Biochemist: The target is carbonic anhydrase: MEFASAINCMDGRTQEPVINWLKANYGVKYVDMITEAGPIKIISENSDSCIINSIRERLDISIKAHGSKLIAIVGHYDCAKNPESKNVQIKQIRECINIIKEWFEIEIIGLWVNENWQVEKI

The starting binder is this nanobody: EVQLLESGGGEVQPGGSLRLSCAASGFTLSDYAMHWYRQAPGKQREWVSTIYILGQTKYAESVKGRFTISRDNAKNTLYLQMSSLRAEDTAVYYCARPSDLNGDILVWGQGTLVTVKP

The two are predicted to dock like this:
């Protein structure tokens, strides 16, 4: 009943912080973690159509089968496959939001996981 | 820095009403879930109400139908409208939000005392 989706890096340091933040602040019971290595770079640059299509398909399952009403797009400190600054990653997140709005009509938020592994809403 | 400052407490007769306020500074109130808790003398602090980011509200059974949580984003302020007050509602009332480190850990205000006279 109460699901959210998170497009999140596979980096294990970010998983629990993002899940816990979404549960605490949105009151969701479950978070569908849709992970890739540096997904906000891949989506914002349109750099791998196979990966992007897979993300879209998993989002579709989360929305239609699980009833998710929220998508979080997550950037983070010290990302191996996206070693950009916070400001650059925020720009990438905003572009991801614009792209995903064309796929689904749903609430989409941006999150930043900082150097202390704390979550900030963009 | 993150700060929460409660106000609006005071003495009230049974059946009366009060509106509590919680002024937030150092963060945008609408980016977080916000809570009210209370602590009666000699008791543990207990949850009263929550408003989530998307506006869903929840209440403890003991206050449901009598208390209303709300917020004013322009003033960065959380409210608790209390009505039909009873002696057992006497407590120090605290607002709180989830910490950035761990949503299970709360950031607390200093509290405001509500006294319902017998």
């Amino acid at each position: 009943m109460e699901f959210a989706s998170a497009i999140n890096c596979m980096d294990g340091r970010t998983q629990e912080p993002v899940i816990n933040w979404l549960k605490a602040n949105y009151g969701v019971k479950y978070v569908d973690m849709i992970t890739e290595a540096g997904p906000i770079k891949i989506i914002s640059e349109n750099s791998d159509s196979c990966i992007i299509n897979s993300i879209r398909e998993r989002l579709d399952i989360s929305i239609k089968a699980h009833g998710s009403k929220l998508i979080a797009i997550v950037g983070h400190y010290d990302c191996a496959k996206n070693p950009e600054s916070k400001n650059v990653q925020i720009k990438q997140i905003r572009e991801c939001i614009n792209i995903i709005k064309e796929w689904f009509e749903i609430e989409i938020i941006g999150l930043w996981v900082n150097e202390n592994w704390q979550v900030e809403k963009i | 820095e993150v700060q929460l400052l409660e106000s609006g407490g005071g003495e009230v007769q049974p059946g009366g009403s009060l509106r509590l306020s919680c002024a937030a500074s150092g963060f945008t109130l609408s980016d977080y879930a916000m809570h009210w808790y209370r602590q009666a003398p000699g008791k543990q602090r207990e949850w009263v109400s929550t408003i989530y980011i998307l506006g869903q509200t929840k209440y403890a059974e003991s206050v449901k139908g009598r208390f209303t949580i709300s917020r004013d984003n322009a003033k960065n302020t959380l409210y608790l409208q209390m009505s039909s007050l009873r002696a057992e509602d006497t407590a120090v009332y605290y607002c709180a939000r989830p910490s950035d480190l761990n949503g299970d850990i709360l950031v607390w205000g200093q509290g405001t005392l509500v006294t319902v006279k017998p």

Where does it sit?

Structural biologist: Against a helix and nearby strand residues. With each chain numbered sequentially rather than by an antibody scheme, binder A33, Y52, I53, L54 and P98 cover target W21 and A24 through G27. The backbones of A33 and I53 both hydrogen-bond to target N25. On the strand side, binder D31 forms a salt bridge with target K121, while binder D100 and L101 rest against target Q118. These structures are predicted, and every binding outcome is computed from them rather than measured.

Biochemist: The first trial combines Y52W, L101R and D104L. What happens?

Structural biologist: The modelled interface improves, and this variant becomes the parent, the design on which further mutations are made. W52 keeps the tyrosine's contacts with target Y26 and G27, and its larger ring also reaches N25. L104 meets target N20, where aspartate had no steady contact. R101 only grazes target W117 and Q118, giving up leucine's packing. This trial alone cannot divide the credit.

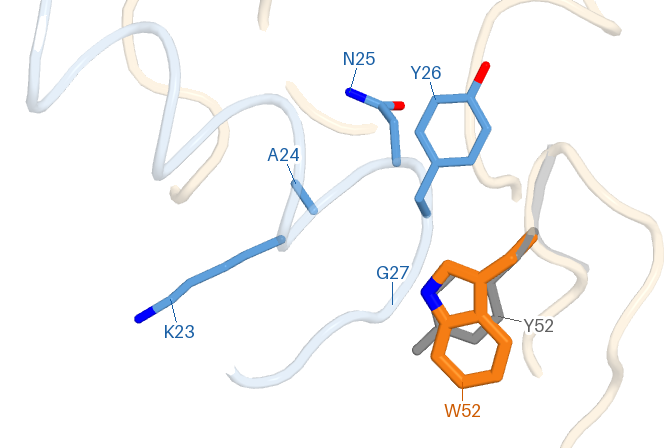
Y52W beside target K23 through G27, with the old side chain gray, the new one orange and target residues blue. Each close-up shows one of several predicted models, with close polar atoms joined by dashes; the description keeps to bonds found in a majority of the models.

Biochemist: What about I53F, next door in CDR2?

Structural biologist: It scores below the parent. Phenylalanine preserves isoleucine's backbone hydrogen bond and its packing against target N25 and Y26, and adds W21, I109 and K121. Elsewhere, binder Q56 replaces L54 against target M1, and binder D100 leaves target Q118. Accommodating the ring may shift the surrounding interface.

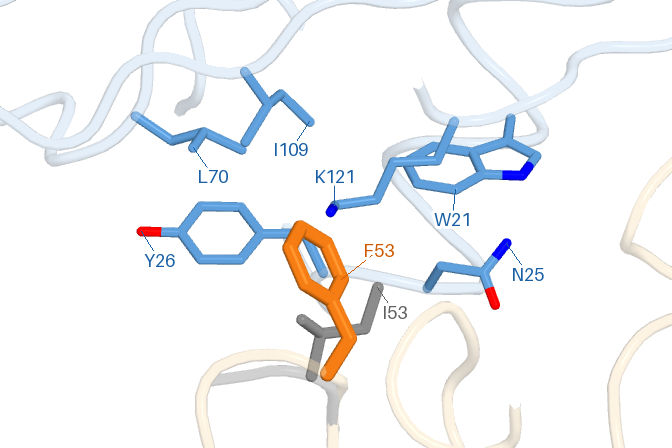
I53F among target W21, N25, Y26, I109 and K121.

Biochemist: And P98T, in CDR3?

Structural biologist: Predicted binding is weaker. Threonine lies against target A24 as proline does, and adds a hydrogen bond to target N25, but binder L104 loses target N20. Proline restricts the backbone, so it may help position the rest of the loop.

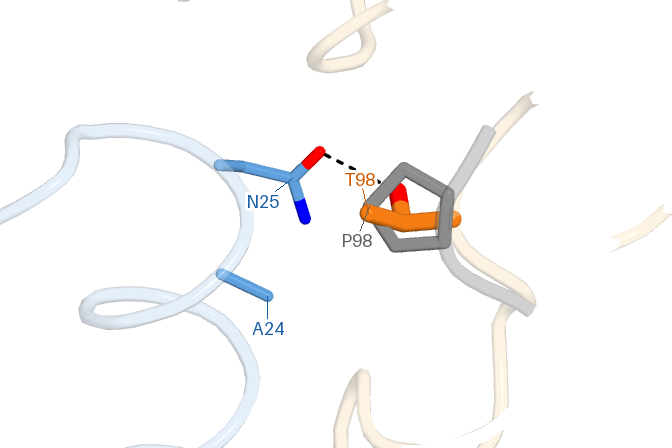
P98T beside target A24 and N25.

Biochemist: How do I53M, N102T and L104H fare together?

Structural biologist: They underperform in silico. Methionine retains isoleucine's contacts and extends to target W21 and K121. In CDR3, however, neither T102 nor H104 touches the target steadily, whereas asparagine brushed target N20 and leucine packed against it. Losing that patch plausibly outweighs any gain at 53, though the mutations aren't separated.

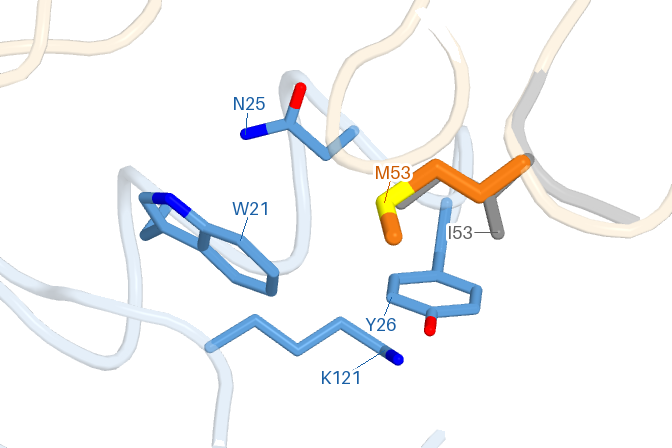
I53M with target W21, N25, Y26 and K121.

Biochemist: What comes of L54V, P98T and G103V?

Structural biologist: The combination is computed to be unfavorable. V54 keeps leucine's contacts with target M1 and Y26. V103 reaches target N20 and W21, where glycine only skimmed A24, and binder Q56 gains a hydrogen bond to the backbone of target M1. But T98 hardly touches the helix, and binder D31, D100 and L104 lose their packing against target K121, Q118 and N20, respectively. P98T is unfavorable alone, so it may account for part of this.

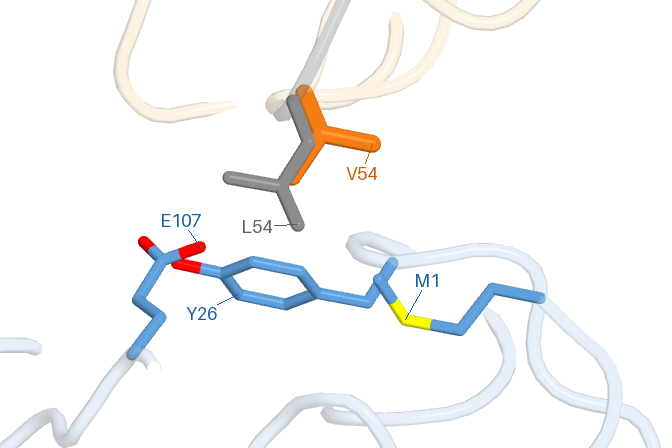
L54V near target M1, Y26 and E107.

Biochemist: What does W52H do?

Structural biologist: The modelled interface deteriorates sharply. Histidine still meets target Y26 and G27 but loses N25. Its smaller, more polar ring probably covers the end of the helix less well than tryptophan's broad indole.

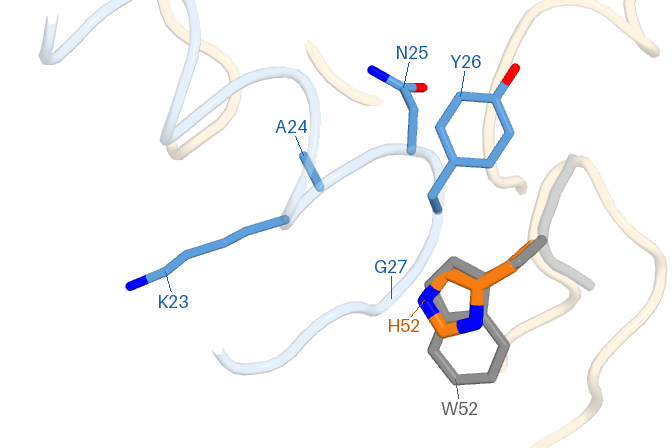
W52H beside target K23 through G27.

Biochemist: And W52L?

Structural biologist: It scores below the parent. Leucine also keeps target Y26 and G27 without reaching N25, and binder L54 comes away from target M1. Hydrophobicity alone apparently cannot replace the indole's size and flat shape.

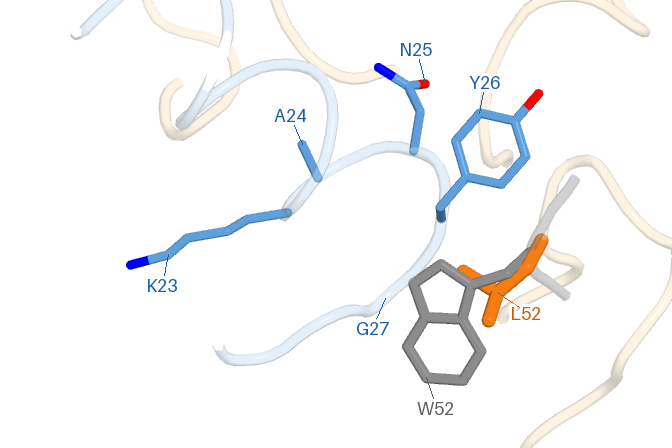
W52L beside target K23 through G27.

Biochemist: How about W52I?

Structural biologist: Predicted binding is much weaker. Of tryptophan's target partners, isoleucine retains only Y26, and binder L104 loses target N20 as well. A side chain that branches close to the backbone may be poorly shaped to spread across this surface.

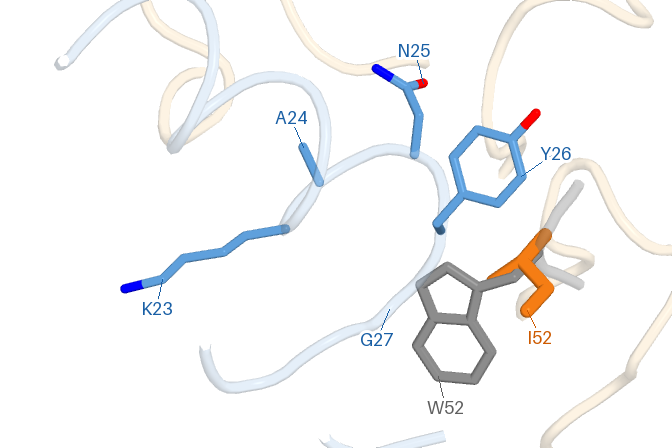
W52I beside target K23 through G27.

Biochemist: The next trial has D31G, P98A and R101L. How does it compare?

Structural biologist: It underperforms in silico by a wide margin. Glycine removes D31's salt bridge and packing with target K121. A98 merely brushes target A24 and N25, where proline sat against A24. L101 restores packing with target Q118, but binder D100 loses its own. The missing charge pair and the missing proline are both reasonable suspects, and neither is isolated here.

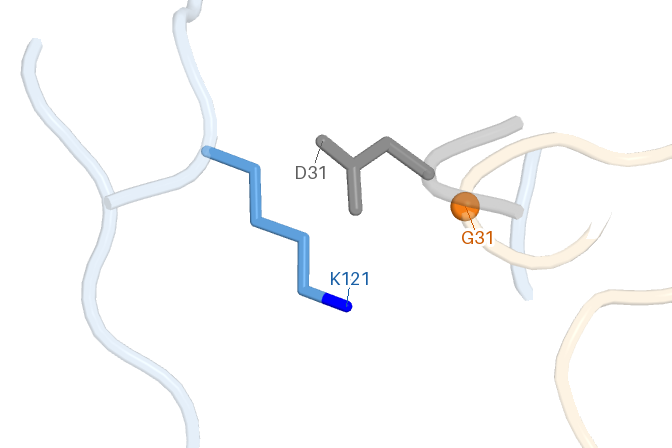
D31G opposite target K121.

Biochemist: What about D31E, L54E and R101G?

Structural biologist: That set is computed to be unfavorable. E31 keeps the negative charge yet loses the salt bridge to target K121 and only grazes N25, which suggests that side-chain length matters. E54 still lies against target M1 and Y26, but brings a carboxylate near target E107, where repulsion is likely. G101, like arginine, makes only glancing contacts.

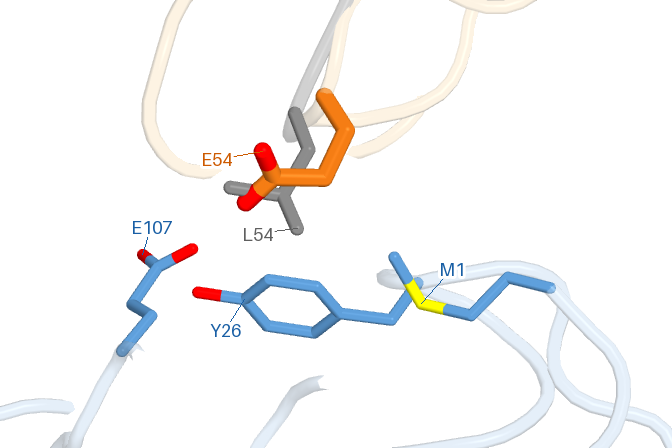
L54E near target M1, Y26 and E107.

Biochemist: And I53H, L54K and R101Q?

Structural biologist: This variant scores far below the parent. The prediction cannot place it reliably, so there are no new contacts to interpret. In the parent, I53 and L54 both lie against target Y26. Putting polar or charged groups there could disrupt that hydrophobic packing, but this is only an inference.

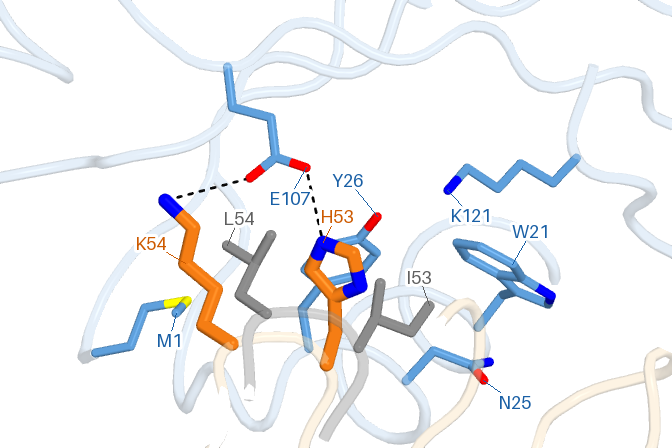
I53H and L54K with target M1, W21, N25, Y26, E107 and K121.

Biochemist: What happens with N102Y?

Structural biologist: The modelled interface deteriorates. Tyrosine trades asparagine's light touch on target N20 for packing against target P17. The contacts don't explain why that is worse.

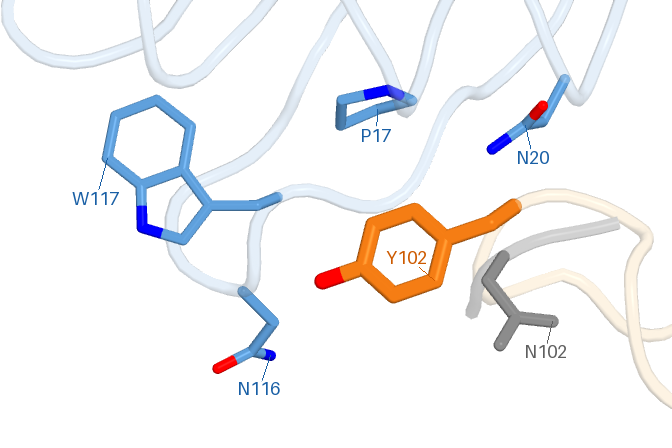
N102Y near target P17, N20, N116 and W117.

Biochemist: And with R101S?

Structural biologist: It outperforms the parent in silico and is carried forward. Serine only skims target W117 and Q118, just as arginine does, but neighboring binder N102 gains a hydrogen bond to target N20. Replacing a long, charged side chain that makes little contact may let the loop settle into a better position.

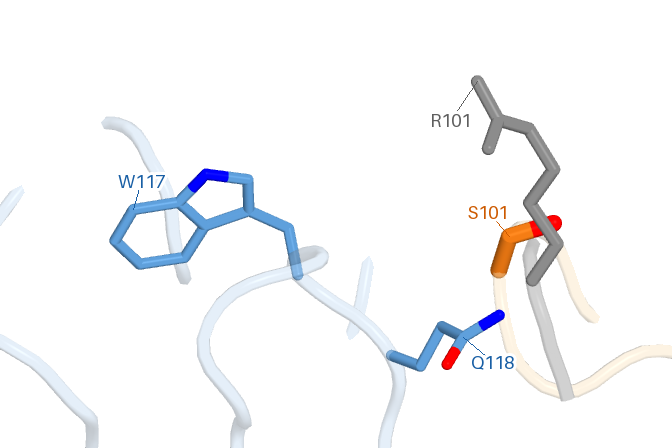
R101S beside target W117 and Q118.

Biochemist: How does D100W fare?

Structural biologist: Predicted binding is weaker than for the new parent. Tryptophan still rests against target Q118, but the backbone hydrogen bond that D100 makes with target V119 disappears. Binder P98 also loses its contact with target N25, and binder N102 and L104 lose their hydrogen bond and packing with target N20. The bulky ring seems to displace much of CDR3.

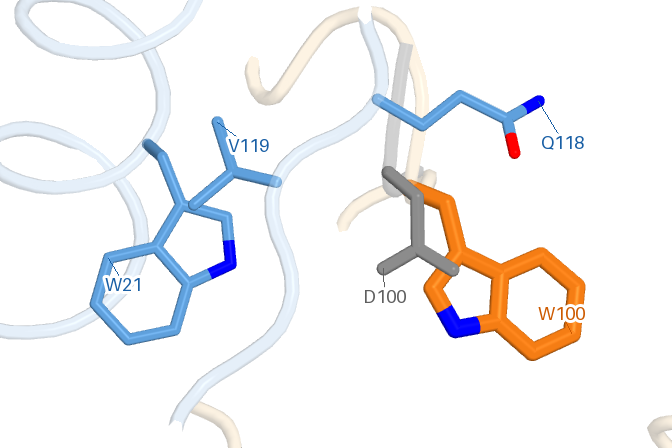
D100W with target W21, Q118 and V119.

Biochemist: What of D31V, Y32L and S101H?

Structural biologist: Together they score below the parent. V31 touches target K121 but cannot form aspartate's salt bridge. L32 settles against target N25, which tyrosine only brushed, and H101 stays marginal near target Q118. Binder P98 loses target N25, and binder D100 loses its backbone bond to target V119. The result fits a role for the salt bridge without isolating it.

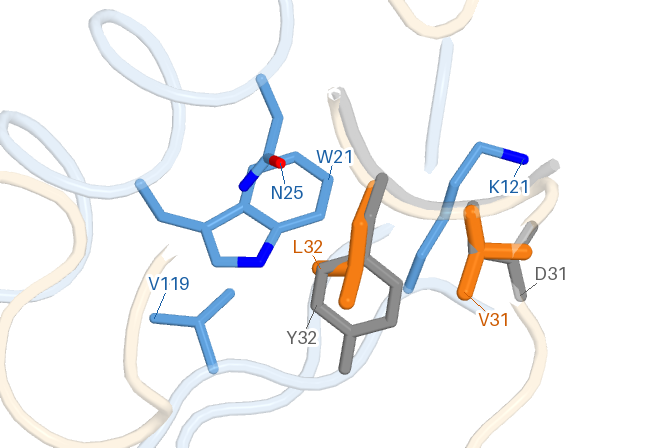
D31V and Y32L with target W21, N25, V119 and K121.

Biochemist: W52Y puts back the starting residue. What is the result?

Structural biologist: It is computed to be unfavorable. In this parent, tryptophan covers target N25, Y26 and G27 and hydrogen-bonds to the backbone of target A24. Tyrosine keeps only Y26 and G27. Binder D31 and P98 also lose packing against target K121 and N25, respectively, and binder N102 loses its bond to target N20. Being a single mutation, this supports a contribution from Y52W in the first trial.

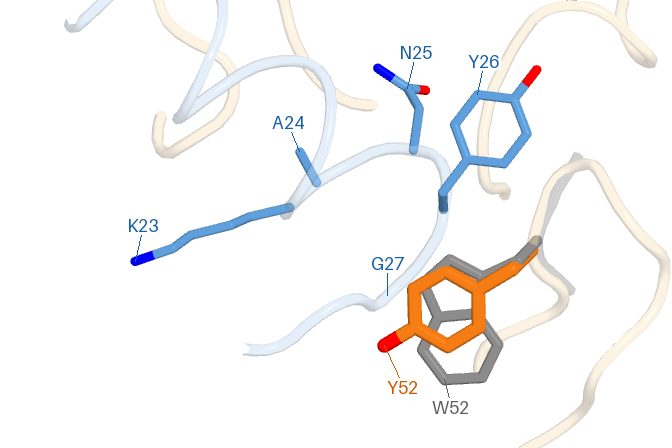
W52Y beside target K23 through G27.

Biochemist: What does G103P do?

Structural biologist: The modelled interface improves, making this variant the parent. Glycine scarcely touches target N20 and A24, whereas proline sits against N20 and W21. Its ring supplies nonpolar surface and may also stiffen the loop. Binder L54 gains contact with target E107, although binder D31, P98 and D100 lose packing with target K121, N25 and Q118, respectively.

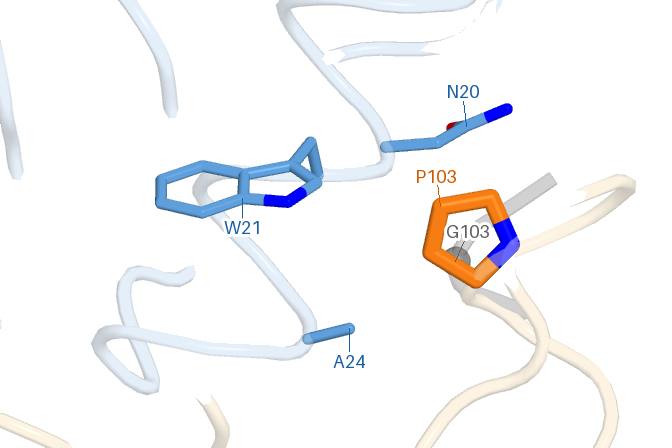
G103P beside target N20, W21 and A24.

Biochemist: Which design ranks highest overall?

Structural biologist: That one, carrying Y52W, L101S, G103P and D104L relative to the start. It scores far above the starting design, and its interface is predicted with confidence. Its sequence is: EVQLLESGGGEVQPGGSLRLSCAASGFTLSDYAMHWYRQAPGKQREWVSTIWILGQTKYAESVKGRFTISRDNAKNTLYLQMSSLRAEDTAVYYCARPSDSNPLILVWGQGTLVTVKP

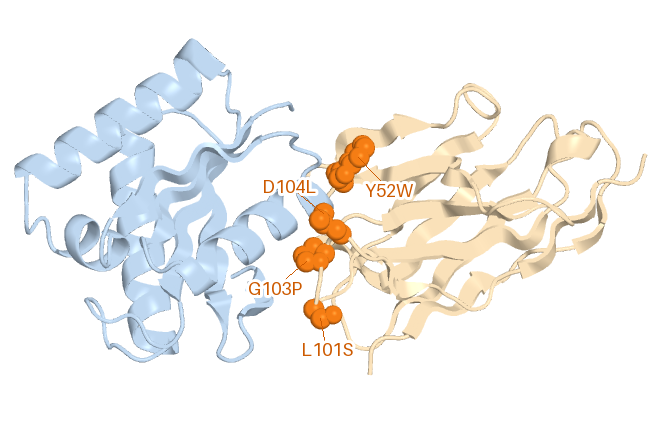
The whole final complex, with the target pale blue, the binder pale orange and side chains that differ from the start as orange spheres.

Biochemist: So what does this target want from a binder?

Structural biologist: The predictions favor close coverage of the target's helix and its end, from N20 to G27, with the backbones of binder A33 and I53 hydrogen-bonded to target N25. In CDR2 they favor tryptophan at 52, where every alternative tried loses N25, followed by medium-sized hydrophobic residues, I53 and L54, around target Y26. In CDR3 they favor proline at 98 against target A24, proline at 103 against target N20 and W21, and serine over arginine at 101. Leucine at 104 and aspartate at 31 also look worth keeping, though that evidence comes from combined mutations, and D31 is not among the final design's steady contacts.

They disfavor smaller residues at 52 and the large aromatics tried at 53, 100 and 102, even when these reach more of the target. Less certainly, they also disfavor polar or charged side chains at 53 and 54, including an acid beside target E107.